Mutating an antibody Fv against a histidine kinase domain

The target was a signal transduction histidine kinase dimerisation/phosphoacceptor domain-containing protein from a Betaproteobacteria bacterium.

Target sequence: MMSSHPDHPISEAGSRASEHAAQEVRRLMHELMNQLEIISGCAHLVGLHPALGTTERDDIQRILSAVGQSRALAQDLGQRLISPGQ

Starting Fv, with heavy (H:) and light (L:) chains each numbered sequentially: VH: QVQLVQSGAEVKKPGASVKVSCKASGYTFEYATFSWVRQAPGQGIEWMGWIFLYDGATNYAQKVQGRVTMTTDRSTSTAYMDLRSLRSDDTAVYYCARYVYYYDVNNRSFYVDEVWGQGTTVTVSS VL: DVVMTQSPLSLPVTLGQPASISCRSSQSLQSRYGYNYVNWFQQRPGQSPRRLIYKASNRDSGVPDRFSGSGSGTDFTLKISRVEAEDVGFYYCMQDHYESYTFGGGTKVEIK

Predicted complex (target, then binder):
Amino acid sequence: MMSSHPDHPISEAGSRASEHAAQEVRRLMHELMNQLEIISGCAHLVGLHPALGTTERDDIQRILSAVGQSRALAQDLGQRLISPGQ
Amino acid sequence: QVQLVQSGAEVKKPGASVKVSCKASGYTFEYATFSWVRQAPGQGIEWMGWIFLYDGATNYAQKVQGRVTMTTDRSTSTAYMDLRSLRSDDTAVYYCARYVYYYDVNNRSFYVDEVWGQGTTVTVSS
Amino acid sequence: DVVMTQSPLSLPVTLGQPASISCRSSQSLQSRYGYNYVNWFQQRPGQSPRRLIYKASNRDSGVPDRFSGSGSGTDFTLKISRVEAEDVGFYYCMQDHYESYTFGGGTKVEIK
Repeated sequence: MMSSHPDHPISEAGSRASEHAAQEVRRLMHELMNQLEIISGCAHLVGLHPALGTTERDDIQRILSAVGQSRALAQDLGQRLISPGQ
Repeated sequence: QVQLVQSGAEVKKPGASVKVSCKASGYTFEYATFSWVRQAPGQGIEWMGWIFLYDGATNYAQKVQGRVTMTTDRSTSTAYMDLRSLRSDDTAVYYCARYVYYYDVNNRSFYVDEVWGQGTTVTVSS
Repeated sequence: DVVMTQSPLSLPVTLGQPASISCRSSQSLQSRYGYNYVNWFQQRPGQSPRRLIYKASNRDSGVPDRFSGSGSGTDFTLKISRVEAEDVGFYYCMQDHYESYTFGGGTKVEIK
């Protein structure tokens, strides 16, 4: 009966894979926040024009609120993935 | 704080034109809108139109359409209202107002920041 | 254009007593999401108009809390809970829901 407990690179590979995953989460967070910033900027600009109808400006207001909520969710998700147990 | 200073009183004859200026002192946001209203003696307020500083877009009230031209000069932060073919019922105090739509992140809503000029009396007498 | 009808045209009030001004529009001023695009302006004698209320019920910066706005759709009200001497002047409702802004005819508030 083989009782060898592989003291093999799975524990080191798991640690390096976890570090690579954390680096990738940070990179994706940066990219996601950049895209949300672009959406926010474009929506603000559209919302500034006096010719825009009030219903359409209300739509822009909802877009900006949703972007704000998306930023908060992305930050929370990134924190949970990088710093588990928090 | 932004302040709007208008040009001085004008006396005109019927058929003439008048050009009223409205200068913003201090910083003026490039997405500002200048609105013009008038108030005949003892009367209420009548909206005349607006001009958007960023692209020069205008919207004129139907009653003055074809007689009014609104312009801006970004280099001097000044808005102008030119009213042509004057009639005696154009006698009024003319006000400019500057407003900016601003998205308030905390309240998740648009707010309009609004400032008024002191008024310009235009008298049209035959 | 949207017609804005104010009542009363003249409102004599006793100092310290409440005042109420009505404004009715010929068309709904409510957006699809329930916002009501009515503003209230004060014009003291010899002065430029000053916005008091925006979006029917929101007080502008520096406006005393004795001023309040209410209403929806086509019927709107400005209330002054306790009239002070400085409140003398004209009050106008105005709609900015539609492309062409329109003002009500005004209400003169004076101390009796």

Every structure and binding outcome here was a prediction from a modeled interface, not a measurement.

The first mutant, H:R108E with L:S100K, scored above the starting Fv and became the template. H:R108 had rested against target S65, and the glutamate kept that contact while adding a hydrogen bond. L:K100, like the serine before it, had no stable contact with the target. A carboxylate is a good acceptor for a serine hydroxyl, so the new bond was the likelier source of the gain.

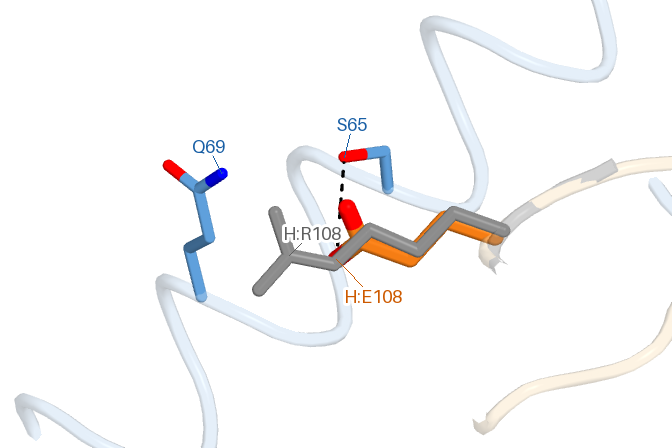
H:R108E beside target S65 and Q69, with the old side chain gray, the new one orange and target residues blue. These views use one predicted model apiece and draw its polar contacts as dashes; the text goes by what most predictions agree on, which may be fewer bonds.

H:F110Y with L:Y35N was predicted to weaken binding. In the template, H:F110 lay against target G47, R57, I60, Q61 and L64, while L:Y35 touched target D58 and hydrogen-bonded to Q61. The mutant could not be placed reliably, leaving its contacts unknown. An added hydroxyl may have suited the partly hydrophobic patch poorly, or the shorter asparagine may have missed its partners.

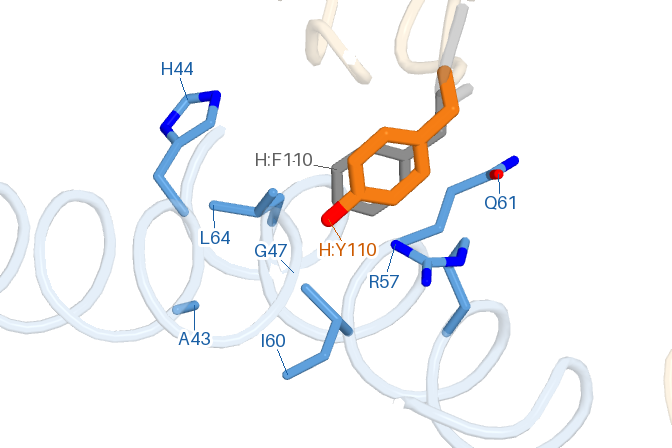
H:F110Y with target G47, R57, I60, Q61 and L64.

Combining H:T33I, H:Y101V, H:Y102S and L:Y35V gave a mutant that scored below the template. H:T33 had contacted target P50, H:Y101 had spanned target L48, P50 and R57, and H:Y102 had only grazed target H44. No dependable complex emerged. Removing aromatic surface at H:101 and L:35 was a plausible cost, but no single mutation could be blamed.

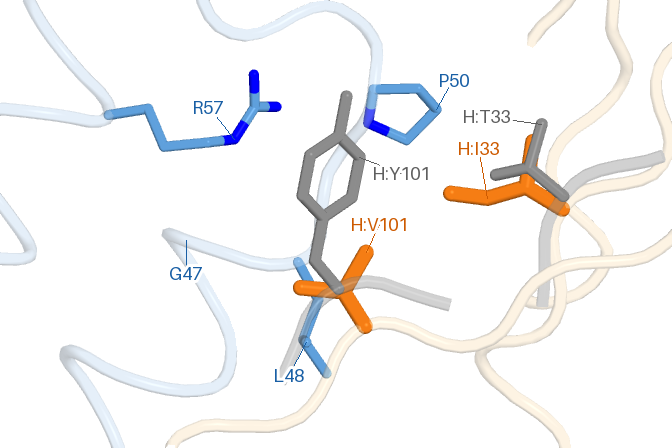
H:Y101V and H:T33I near target G47, L48, P50 and R57.

With H:Y103Q and L:Y35K, the Fv was less likely to bind, by the model. H:Y103 had covered target Q61 and L64 and hydrogen-bonded to the S65 backbone, whereas glutamine merely brushed L64. L:K35 formed a salt bridge with target D58 but lacked the tyrosine's bond to Q61. Nearby, a backbone bond to target Q61 passed from H:F110 to H:E108, which stopped packing against S65. Losing the H:103 ring probably outweighed the new charge pair.

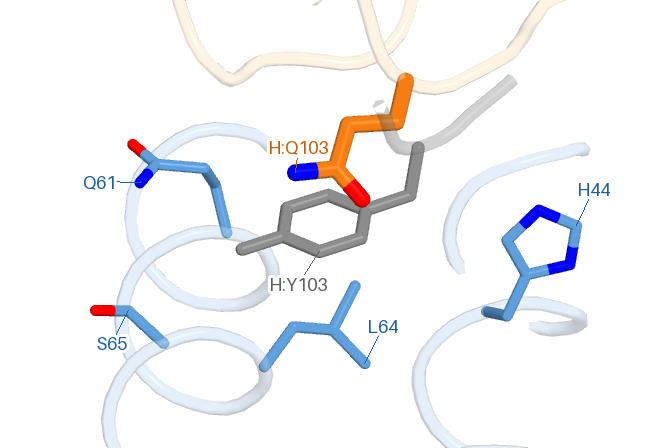
H:Y103Q among target H44, Q61, L64 and S65.

The mutant carrying H:F29Y, H:S109P, H:F110V and L:Y35W scored far below the template. H:F29 had leaned on target L48, and H:S109 had scarcely reached target Q61. The new binding geometry was too uncertain to read. Valine may have been too small to replace H:F110, and proline may have distorted the surrounding CDR-H3 loop.

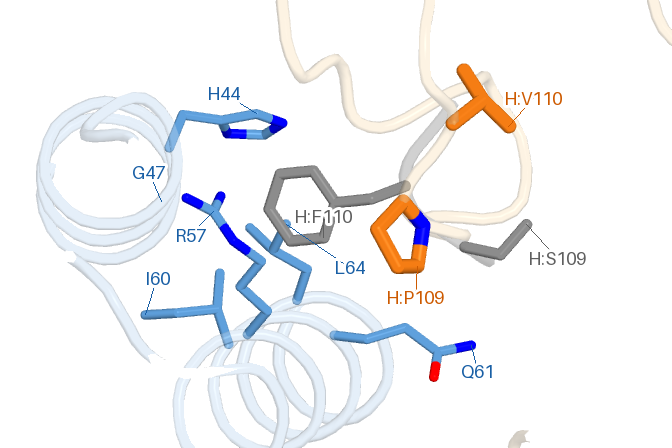
H:F110V and H:S109P facing target G47, R57, I60, Q61 and L64.

Pairing H:T33V with H:F110Y was predicted to weaken binding. The model offered no trustworthy arrangement, so the fate of the contacts with target P50 and the patch around I60 was unknown. A second loss involving H:F110Y cast suspicion on the hydroxyl, without isolating it.

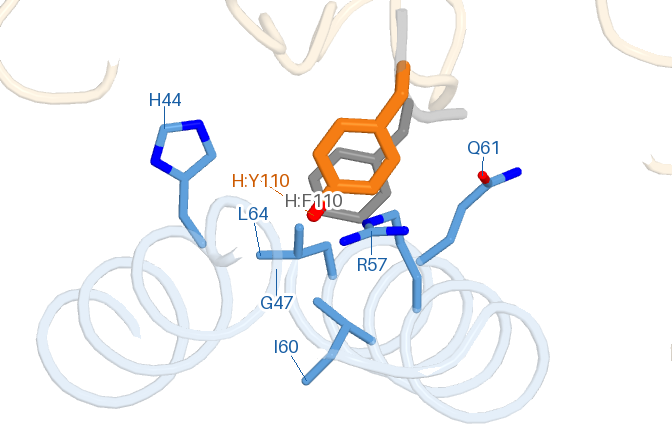
H:F110Y alongside target H44, G47, R57, I60, Q61 and L64.

L:S31N with L:E99K was predicted to strengthen binding, and both mutations entered the template. The serine had hydrogen-bonded to target D58. Asparagine kept that bond, added one to the target T54 backbone and settled against T55, while L:99 remained without a lasting contact. L:R32 gained a backbone bond to target T55, although the bonds from H:Y103 to target S65 and from L:Y35 to target Q61 disappeared. The longer amide seemed well suited to bridging neighboring polar groups on this helix.

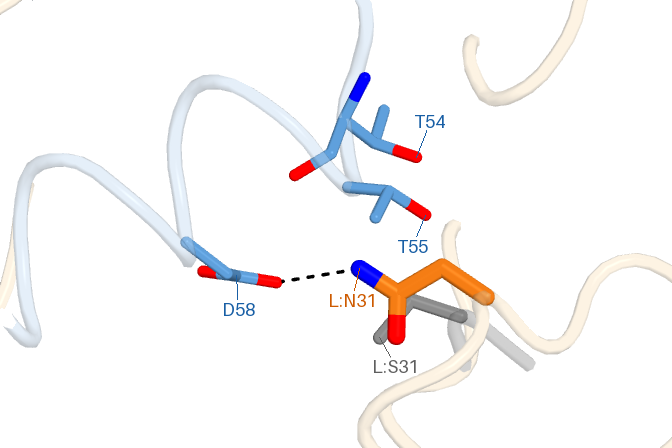
L:S31N beside target T54, T55 and D58.

H:D55T together with the reversion H:E108R made the Fv far less likely to bind, by the model. H:D55 had hydrogen-bonded to target H49, but threonine found no steady partner. H:R108 gave up the glutamate's bond to target S65 and only skimmed Q61, S65 and Q69. Each mutation removed a hydrogen-bonding carboxylate, and either could have contributed.

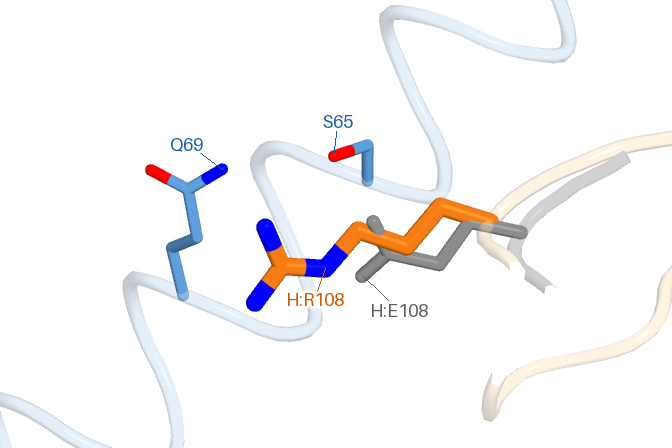
H:E108R near target S65 and Q69.

Next came L:R32N with L:Y33K, which scored far below the template. L:R32 had held target T55 through packing and a backbone bond, but asparagine hardly touched it, and L:N31 lost its T55 packing too. L:Y33 had stretched across target T55, D58, D59 and R62, hydrogen-bonding to D59. Lysine still met T55 and D58 and made a salt bridge with D59, but put its positive charge near R62. That repulsion and the looser hold on T55 probably outweighed the bridge.

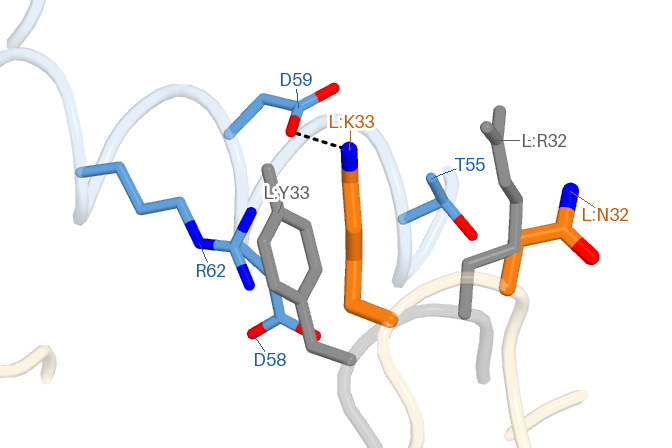
L:Y33K and L:R32N with target T55, D58, D59 and R62.

A mutant with H:F52Y and H:V100I was more likely to bind, by the model, and replaced the template. H:Y52 retained the phenylalanine's contacts with target H49 and P50 and extended to L48. Neither residue at H:100 engaged the target consistently. CDR-H3 contacts also shifted: H:Y103 gained packing on target G47 and hydrogen bonds to its backbone and to R57, while H:F110 left target G47 and I60 and H:E108 lost its bond to target S65. The gain could have come from the wider reach of H:Y52, the loop adjustment or both.

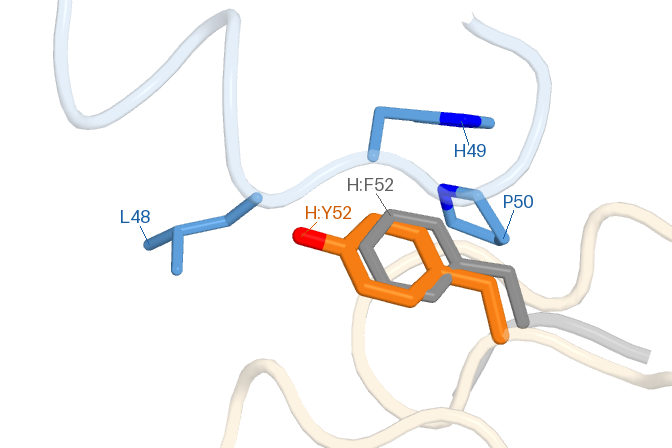
H:F52Y next to target L48, H49 and P50.

H:W50I plus H:D104Q was predicted to weaken binding sharply. The tryptophan had covered target P50 and A51, and isoleucine maintained neither contact. H:104 kept its backbone bond to target Q61. Packing also vanished between H:F29 and target L48, H:Y31 and target L45, and H:T33 and target P50, suggesting that the large indole helped seat this whole side of the interface.

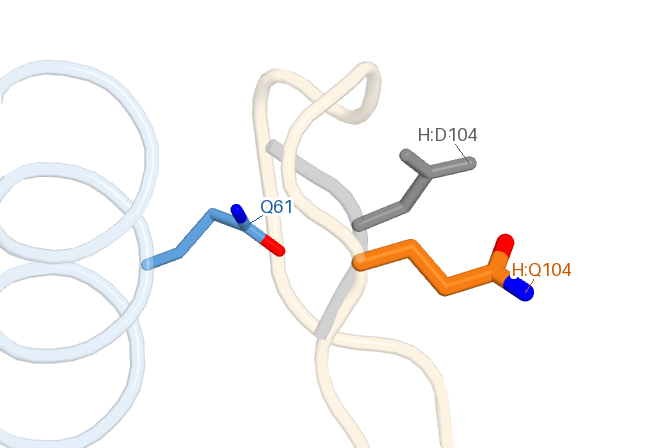
H:D104Q beside target Q61.

The combination of H:Y31Q, H:Y103W, H:F110Y and L:Y33K scored far below the template. H:Y31 had lain on target L45 and L48, and H:Y103 had by then nestled among target H44, G47, R57, I60, Q61 and L64. No credible placement was found for the mutant. Tryptophan, bulkier and lacking the hydroxyl, may have fitted poorly, but H:F110Y and L:Y33K had also appeared in earlier losses.

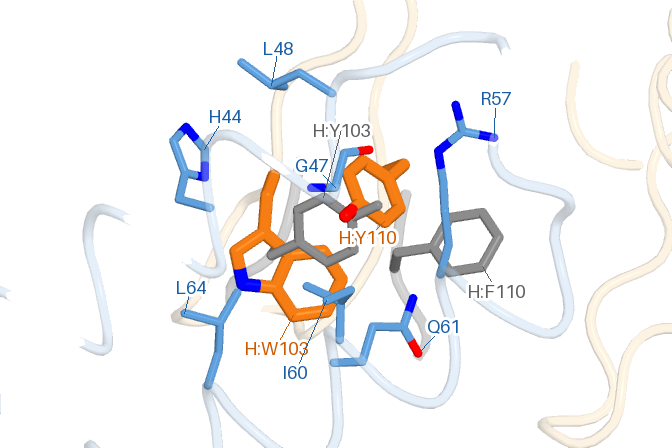
H:Y103W and H:F110Y among target H44, G47, R57, I60, Q61 and L64.

Together, H:Y102V, H:N107G, L:Y35K and L:D96P were predicted to strengthen binding, and all joined the template. H:N107 had only brushed target Q61 and S65, whereas glycine made backbone hydrogen bonds to both, perhaps because its flexibility let the loop approach. L:K35 kept the packing against target D58 and added a salt bridge. H:102 still had no regular contact, and L:96 still grazed target T54. L:Y35K had earlier lost alongside H:Y103Q, so the salt bridge alone did not ensure a gain.

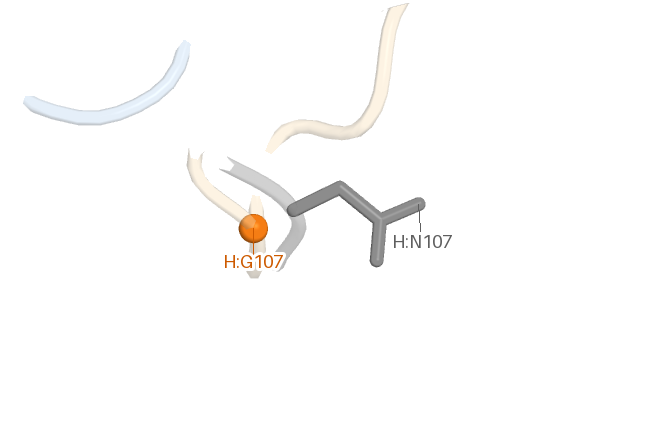
H:N107G, with no target residue close enough to be drawn.

H:Y31E and H:S109R left the Fv much less likely to bind, by the model. Glutamate kept the tyrosine's contact with target L48 but lost L45, while H:109 stayed at the fringe of target Q61. H:F29 and H:Y52 also came off target L48, and H:Y103 lost its bond to target R57. New contacts from H:Y101 to target L48 and H:N106 to target R71 did not compensate. A charge beside the leucines probably disrupted the hydrophobic cluster.

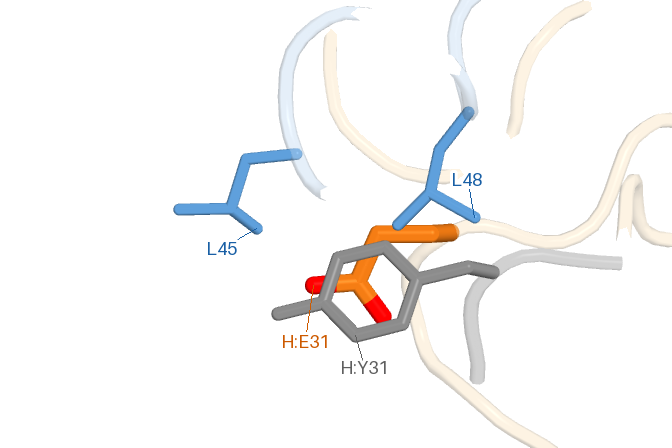
H:Y31E facing target L45 and L48.

For H:T33L with L:N31G, binding was predicted to weaken greatly. Leucine still touched target P50, but glycine lost the asparagine's hold on target T54, T55 and D58. Contacts from H:Y31 to target L45, H:W50 to target A51 and H:D55 to target H49 also went, although CDR-H3 gained others with target T54, R57 and D58. The missing amide offered a direct explanation, and the bulkier leucine may also have displaced its neighbors.

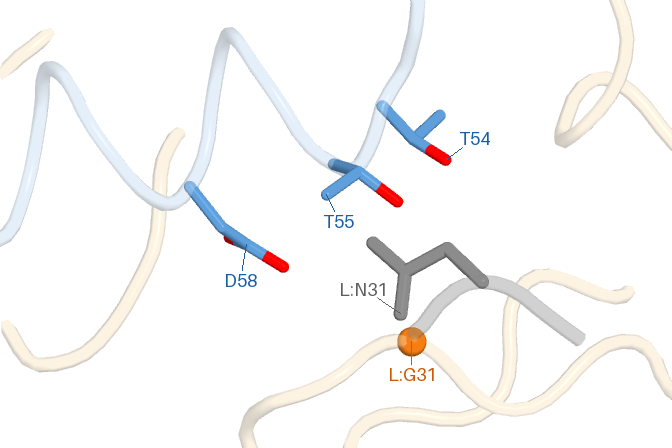
L:N31G near target T54, T55 and D58.

The best design carried H:F52Y, H:V100I, H:Y102V, H:N107G, H:R108E, L:S31N, L:Y35K, L:D96P, L:E99K and L:S100K. It scored far above the starting Fv, with moderate confidence in its predicted interface.

Final sequence: VH: QVQLVQSGAEVKKPGASVKVSCKASGYTFEYATFSWVRQAPGQGIEWMGWIYLYDGATNYAQKVQGRVTMTTDRSTSTAYMDLRSLRSDDTAVYYCARYIYVYDVNGESFYVDEVWGQGTTVTVSS VL: DVVMTQSPLSLPVTLGQPASISCRSSQSLQNRYGKNYVNWFQQRPGQSPRRLIYKASNRDSGVPDRFSGSGSGTDFTLKISRVEAEDVGFYYCMQPHYKKYTFGGGTKVEIK

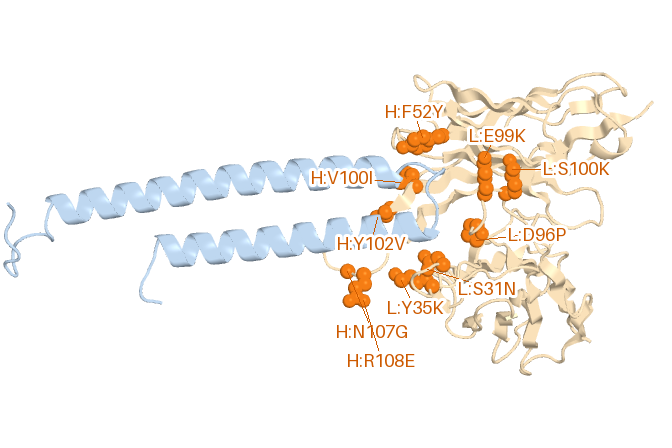
The final complex, with the target pale blue, the binder pale orange and side chains that differ from the start as orange spheres.

The predictions favored aromatic cover over target L45, L48 and the H49 to A51 loop, supplied by H:F29, H:Y31, H:W50 and H:Y52, with a small threonine at H:33 and an acceptor at H:55 for target H49. Around target G47 and the helix from R57 to S65, they favored tyrosines at H:101 and H:103, phenylalanine at H:110, flexible glycine at H:107 and, tentatively, glutamate over arginine at H:108. The polar, acidic stretch from target T54 to D59 suited hydrogen-bonding side chains at L:N31, L:Y33, L:Y37 and L:H97, with positive charges at L:32 and L:35. The model disfavored shrinking the heavy-chain rings that contacted the target, tyrosine at H:110, charge beside the target leucines, lysine near target R62 and removal of the L:31 side chain. Because every mutant combined mutations, each of these preferences remained an inference.